Interviewer: An aspartate on one of the target's helices sits amid a patch rich in glutamine. It belongs to an XVIPCD domain-containing protein from an unclassified Stenotrophomonas, and the binder is a nanobody.

The target sequence, possibly a single domain: MPGHPDHALYEQIRDGVAALDAKHGRSFDAISERMSASLLVLAKDNDLSRVDHVVLSNATAQNPAGHTVFLVQGELNDPSHARASMPTAQAVQTPVEQSLQQYESVSQEAQQRAMSRELEQQSQEKQMQQEVRGRAASMG

The starting nanobody: QVQLQESGGGLVQAGGSLRLSCAVSGIILRFNRIYWYRQAPGKQRELVAIIKLTGSTKYADSAKGRFTISRDNTKNTVYLQMDNLKPEDTAVYYCNALYNGVNYWGQGTQVTVSS

Backbone model:
């Protein structure tokens, strides 16, 4: 994946997951690979351009500690940071191959929608130039 | 063969509620985003809500706080719950998916909100 536009994003996610592993006395393993791929999909699906932190939820009356995993773009203490989350169980259980298929789908749709906007903008600009030229001719 | 089919529209008094459904076949919701749009007479089609691959949602400003998009992956169906309806919500509502470079649209369902 070197040279891919999302290579840096994926490496940031892997680094964050490795940091979580180390904090809990774990080595980076197959569970970490599944979580990293799932979190890449989460980041793309929610338009995050970078991941500064990967953190687990605290315990609540309803849910145990670690029930939800968060991606954070920005400082943890900054109320304006962007974030996205998903159930931890889902992140660690989704096969890497399925996550990569989801990643392709979200990336392809984003590209296809961008191409549609560009073509529409070009058509509008051509129409505007014809209208301006026609007005100039009638005035002259 | 991708098909989208809306249902649940109708006539409702202002302040009332409706729930629209979009039955989806030929694509799997786990791998595809689904959009709700609406088009009032004489106006351009406008985005209302999105449900994304991971279940995250996004709303147009006109829908925030009143409309809720959701899905049932086992029924391959997307819903739009519309509360506190206003006459300006009167429109034909469409669901949409972009799949393999092609936009797919349902036939639409009419929502009419009387004052």
């Amino acid at each position: 994946m070197p040279g891919h536009p999302d290579h840096a994003l994926y490496e940031q996610i892997r680094d964050g997951v490795a940091a979580l592993d180390a904090k809990h006395g774990r080595s980076f393993d197959a569970i970490s690979e599944r979580m990293s791929a799932s979190l890449l999909v989460l980041a793309k699906d929610n338009d995050l351009s970078r991941v500064d932190h990967v953190v687990l939820s605290n315990a609540t009356a309803q849910n145990p500690a670690g029930h939800t995993v968060f991606l954070v773009q920005g400082e943890l203490n900054d109320p304006s940071h962007a974030r996205a989350s998903m159930p931890t169980a889902q992140a660690v259980q989704t096969p890497v191959e399925q996550s990569l298929q989801q990643y392709e789908s979200v990336s392809q749709e984003a590209q296809q929608r961008a191409m549609s906007r560009e073509l529409e903008q070009q058509s509008q600009e051509k129409q505007m130039q014809q209208e301006v030229r026609g007005r100039a001719a009638s005035m002259g | 063969q991708v098909q989208l089919q809306e249902s649940g529209g109708g006539l409702v008094q202002a302040g009332g509620s409706l729930r629209l459904s979009c039955a989806v076949s030929g694509i799997i919701l786990r791998f595809n985003r689904i959009y709700w749009y609406r088009q009032a007479p004489g106006k351009q089609r406008e985005l209302v809500a999105i449900i994304k691959l991971t279940g995250s949602t996004k709303y147009a400003d006109s829908a925030k706080g009143r409309f809720t998009i959701s899905r049932d992956n086992t029924k391959n169906t997307v819903y739009l719950q519309m509360d506190n309806l206003k006459p300006e919500d009167t429109a034909v509502y469409y669901c949409n998916a972009l799949y393999n470079g092609v936009n797919y649209w349902g036939q639409g369902t009419q929502v009419t909100v009387s004052s």

Designer: That is the target's Asp45, contacted by the binder's Arg33, Lys52, Leu53 and Thr54. Numbering is sequential along each chain, without an antibody scheme. All structures and effects on binding here are computed rather than measured.

Interviewer: Would the L53I mutant, in CDR2, be a stronger or weaker candidate?

Designer: Stronger, by prediction, and it becomes the incumbent. Like leucine, isoleucine hydrogen-bonds through its backbone to the target's Asp45 and rests against Gln102 and Val106, but it also reaches Ser105. The binder's Arg30 gains contact with the target's Gln98, and its Thr54 a backbone hydrogen bond to Gln90. Branching nearer the backbone may seat the loop better.

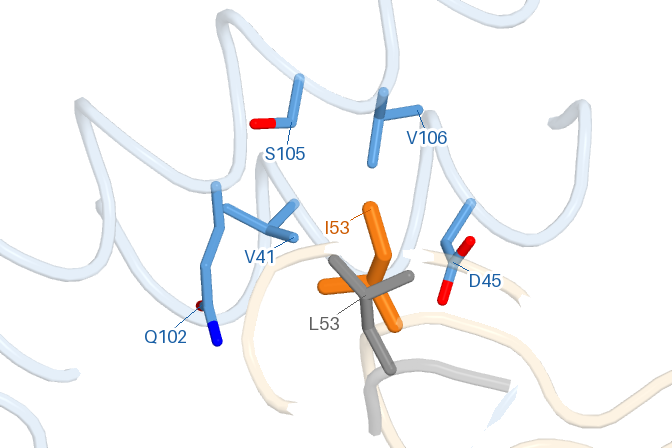
L53I beside the target's Asp45, Gln102, Ser105 and Val106, with the old side chain gray, the new one orange and target residues blue. Throughout, dashed lines are the polar contacts of just the one model drawn; the discussion ignores those that don't recur across predictions.

Interviewer: Does F31Y, in CDR1, leave binding better or worse than the incumbent's?

Designer: Predicted binding is about equal, so phenylalanine stays. Both rings lie against the target's Gln98, Gln101 and Gln102, with a backbone hydrogen bond to Ser105. Tyrosine adds a hydrogen bond to Gln101, without evident benefit here.

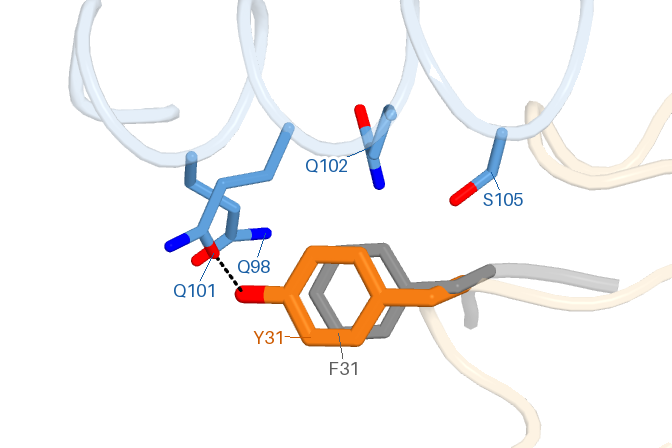
F31Y with the target's Gln98, Gln101, Gln102 and Ser105.

Interviewer: Does R30K, next door, make the binder stick better?

Designer: No, modelled binding stays roughly level, and the incumbent stands. Lysine, also long and positive, preserves both the contact with the target's Gln98 and the backbone hydrogen bond to Gln102.

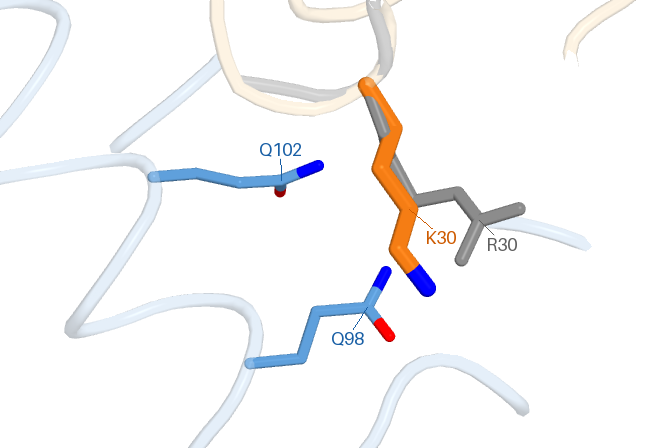
R30K near the target's Gln98 and Gln102.

Interviewer: Does the S56D mutant, in CDR2, hold on more tightly?

Designer: Its predicted grip loosens greatly, so we keep serine, which hydrogen-bonds to the target's Asn46. The mutant cannot be placed reliably. Aspartate's extra bulk, or its charge near the target's Asp45, may be responsible.

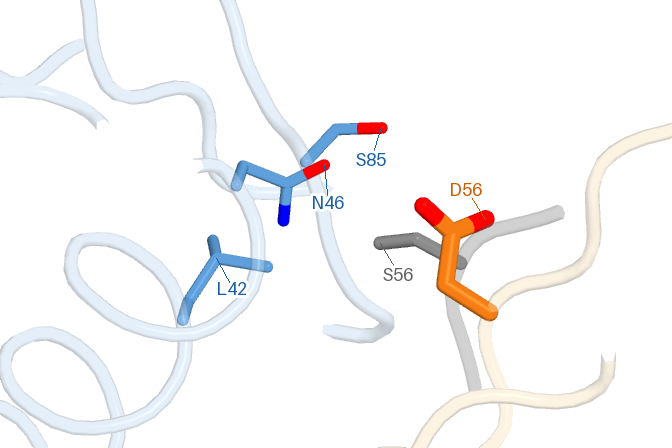
S56D with the target's Leu42, Asn46 and Ser85.

Interviewer: What happens to binding with K52Y, in the same loop?

Designer: It is expected to fall sharply, and lysine stays. Lys52 lies along the target's Asp45 and hydrogen-bonds to its backbone. Tyrosine yields no trustworthy binding arrangement; a rigid, neutral ring is probably a poor substitute for a flexible, positive chain beside that acid.

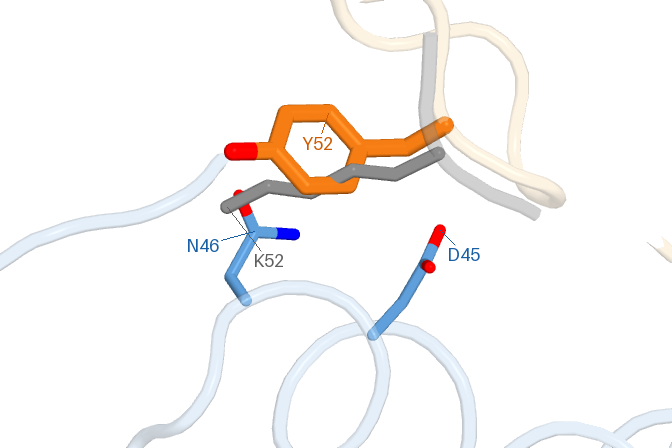
K52Y beside the target's Asp45 and Asn46.

Interviewer: Is R33L, in CDR1, a stronger or weaker candidate?

Designer: Far weaker, the prediction says, so it is dropped. Arg33 forms a salt bridge with the target's Asp45, hydrogen-bonds to its backbone and touches Glu109. The mutant's placement is uncertain. Leucine would remove a like charge near the target's Arg113, but the lost pairing with Asp45 apparently matters more.

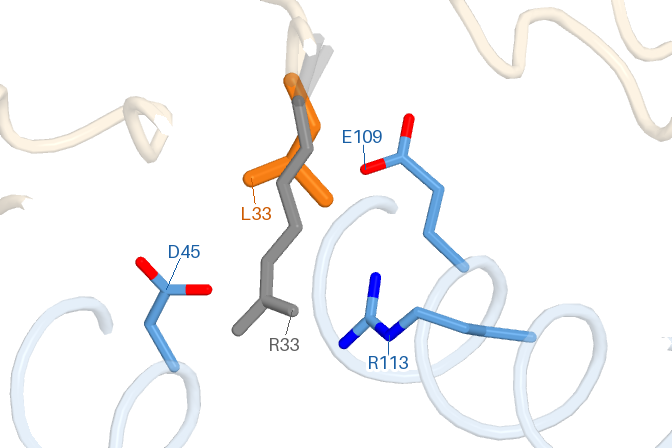
R33L with the target's Asp45, Glu109 and Arg113.

Interviewer: Does R30I leave binding better or worse?

Designer: Better, as modelled, making it the incumbent. The backbone hydrogen bond to the target's Gln102 survives while the Gln98 contact drops away, so contacts don't explain the gain. Perhaps isoleucine steadies the loop more than flexible arginine or lysine.

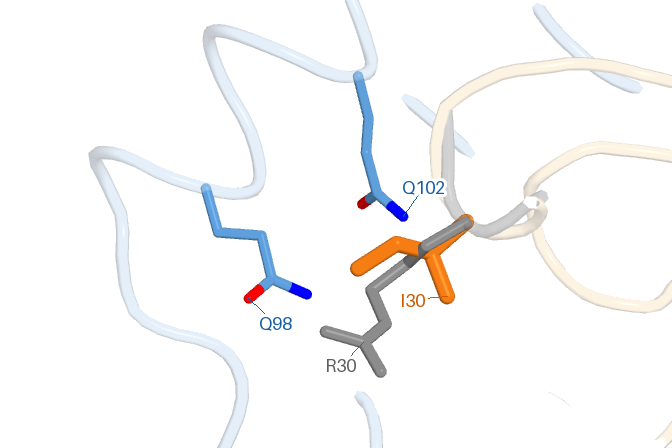
R30I near the target's Gln98 and Gln102.

Interviewer: Does F31Y make this incumbent stick better?

Designer: Yes, predicted binding improves, and the change is carried forward. The ring keeps its place against the target's glutamines and again adds a hydrogen bond to Gln101. This same change is neutral beside the binder's Arg30, so its value seems to depend on its neighbour, though the contacts don't show why.

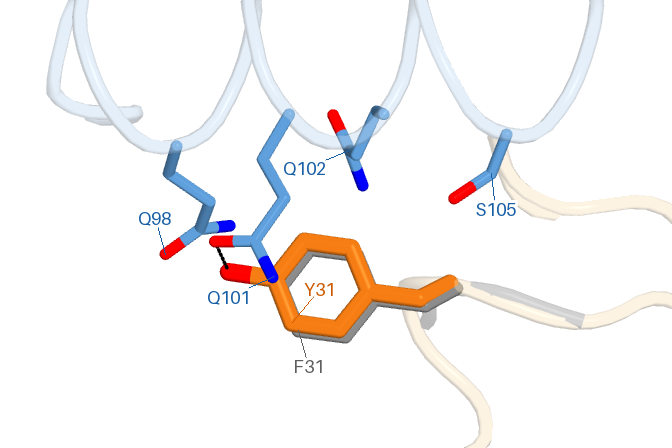
F31Y in the Ile30 binder, with the target's Gln98, Gln101, Gln102 and Ser105.

Interviewer: Does the L98V mutant, in CDR3, hold on more tightly?

Designer: Its computed grip is similar, so leucine remains. The binder's Leu98 only grazes the target's Glu109, Gln112 and Arg113, and the shorter valine just brushes Gln112. There is probably little contact to lose.

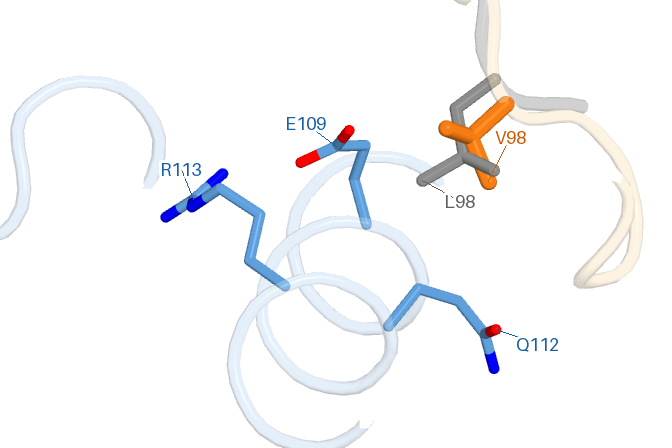
L98V with the target's Glu109, Gln112 and Arg113.

Interviewer: What happens to binding with R33I?

Designer: It is predicted to drop steeply, with no dependable placement on the target, so arginine stays. Like leucine, isoleucine cannot supply the salt bridge or side-chain hydrogen bond to the target's Asp45. This acidic spot appears to need more than hydrophobic bulk.

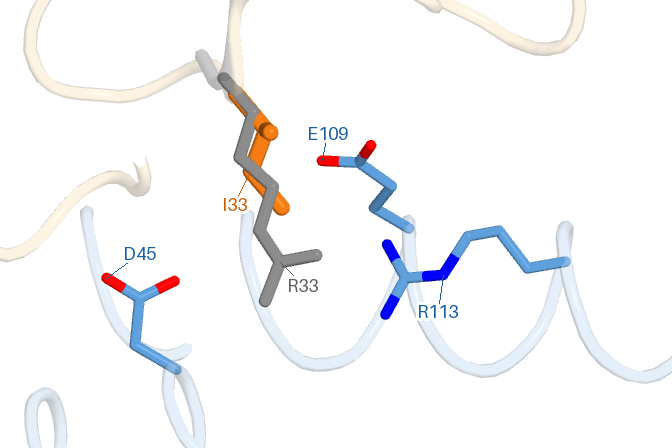
R33I laid onto the earlier design's pose, with the target's Asp45, Glu109 and Arg113.

Interviewer: Would S56A be a stronger or weaker candidate?

Designer: Much weaker, by prediction, and it is set aside. Alanine loses the hydrogen bond to the target's Asn46 and hardly reaches it. The binder's Ile53 also trades contact with the target's Ser105 for Val41. Since alanine and aspartate both fare badly, the position seems to want a small, neutral hydroxyl group.

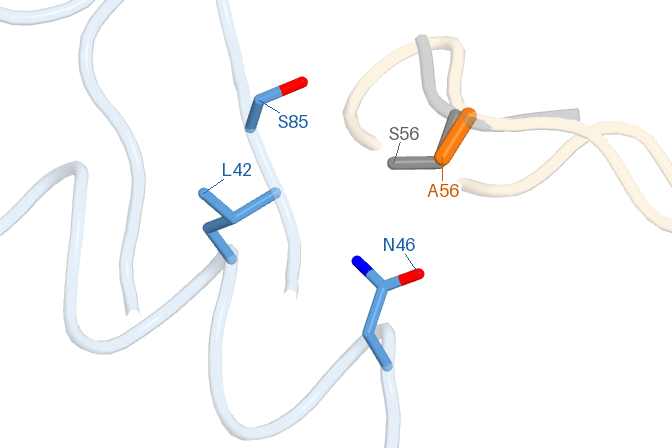
S56A with the target's Leu42, Asn46 and Ser85.

Interviewer: Does N100P, in CDR3, leave binding better or worse?

Designer: Worse, as computed, so asparagine stays. Either residue only skims the target's Gln108 and Gln112. The binder's Leu98 gains contact with the target's Glu109, but the binder's Gly101 loses its backbone hydrogen bond to Gln112. Proline's constrained backbone may reshape the loop.

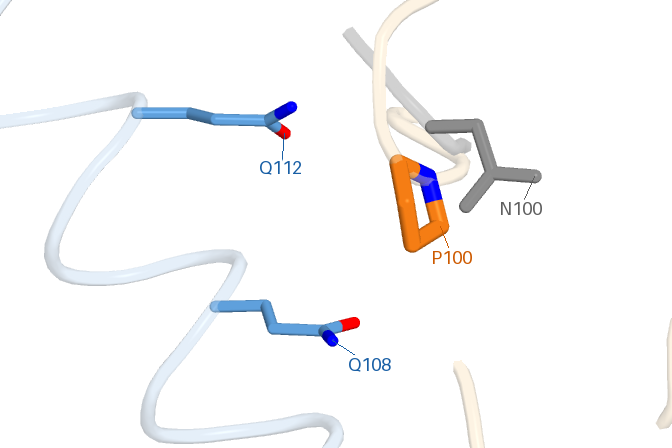
N100P near the target's Gln108 and Gln112.

Interviewer: Does Y31H make the binder stick better?

Designer: No, predicted binding worsens, and we keep tyrosine. Histidine still meets the target's Gln101 and Gln102, but loses the Gln98 contact and the hydrogen bonds to Gln101 and Ser105. The binder's Gly101 also loses its bond to the target's Gln112. The smaller ring probably covers too little of this helix.

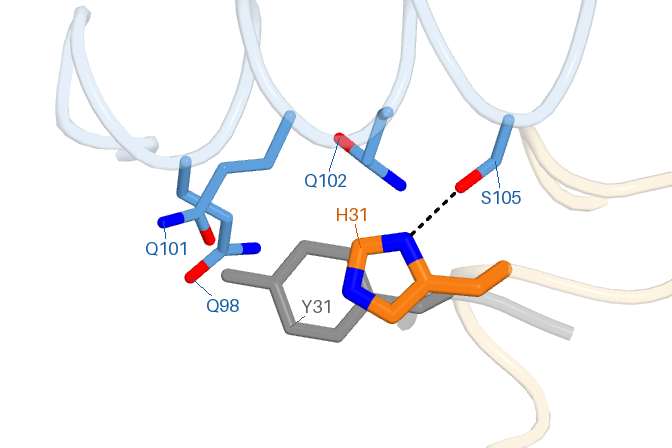
Y31H with the target's Gln98, Gln101, Gln102 and Ser105.

Interviewer: Does the Y31D mutant hold on more tightly?

Designer: Its expected grip is far looser, so the incumbent stands. No reliable complex emerges. Aspartate is short and charged, and presumably cannot replace the broad ring that tyrosine lays across the target's glutamines.

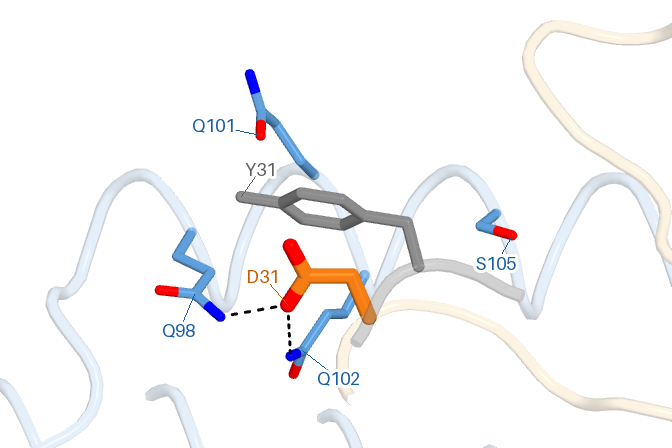
Y31D with the target's Gln98, Gln101, Gln102 and Ser105.

Interviewer: What happens to binding with K58E, in CDR2?

Designer: It is predicted to go up, and this mutant becomes the incumbent. Neither lysine nor glutamate touches the target consistently, so contacts offer no explanation. The charge reversal might act at a distance or within the nanobody.

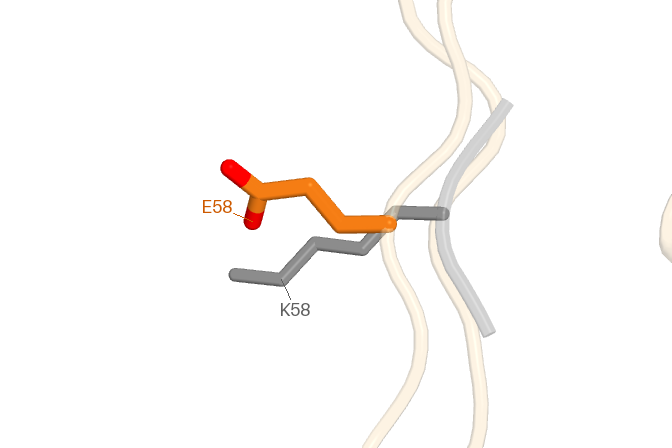
K58E, with no target residue close enough to be drawn.

Interviewer: Which design comes out best overall?

Designer: The one combining L53I, R30I, F31Y and K58E. Its predicted binding is far better than the starting nanobody's, and its interface is modelled with confidence.

Its sequence: QVQLQESGGGLVQAGGSLRLSCAVSGIILIYNRIYWYRQAPGKQRELVAIIKITGSTEYADSAKGRFTISRDNTKNTVYLQMDNLKPEDTAVYYCNALYNGVNYWGQGTQVTVSS

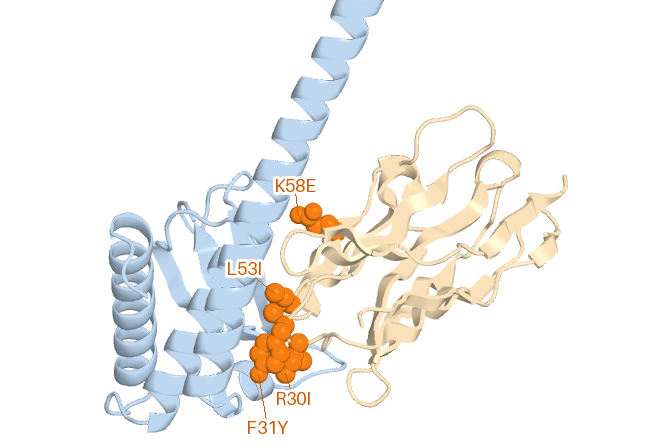
The whole final complex, target pale blue and binder pale orange, with side chains that differ from the start as orange spheres.

Interviewer: So what does this target want from a binder?

Designer: The predictions favor a polar network around the target's Asp45 and Asn46. In the final model, the binder's Arg33 forms salt bridges with Asp45 and Glu109, its Lys52 lies along Asp45, and both Lys52 and Ser56 hydrogen-bond to Asn46. The binder's Thr54 hydrogen-bonds to Asp45 and its Tyr35 to Glu109, though neither is varied here.

Along the target's glutamine-rich helix, the predictions favor isoleucine at binder positions 30 and 53 and a large aromatic ring at 31, preferably tyrosine when beside Ile30. Glutamate at 58 is favored for unclear reasons, while 98 accepts leucine or valine. They argue against aliphatic replacements for Arg33, tyrosine at 52, alanine or aspartate at 56, histidine or aspartate at 31, and proline at 100.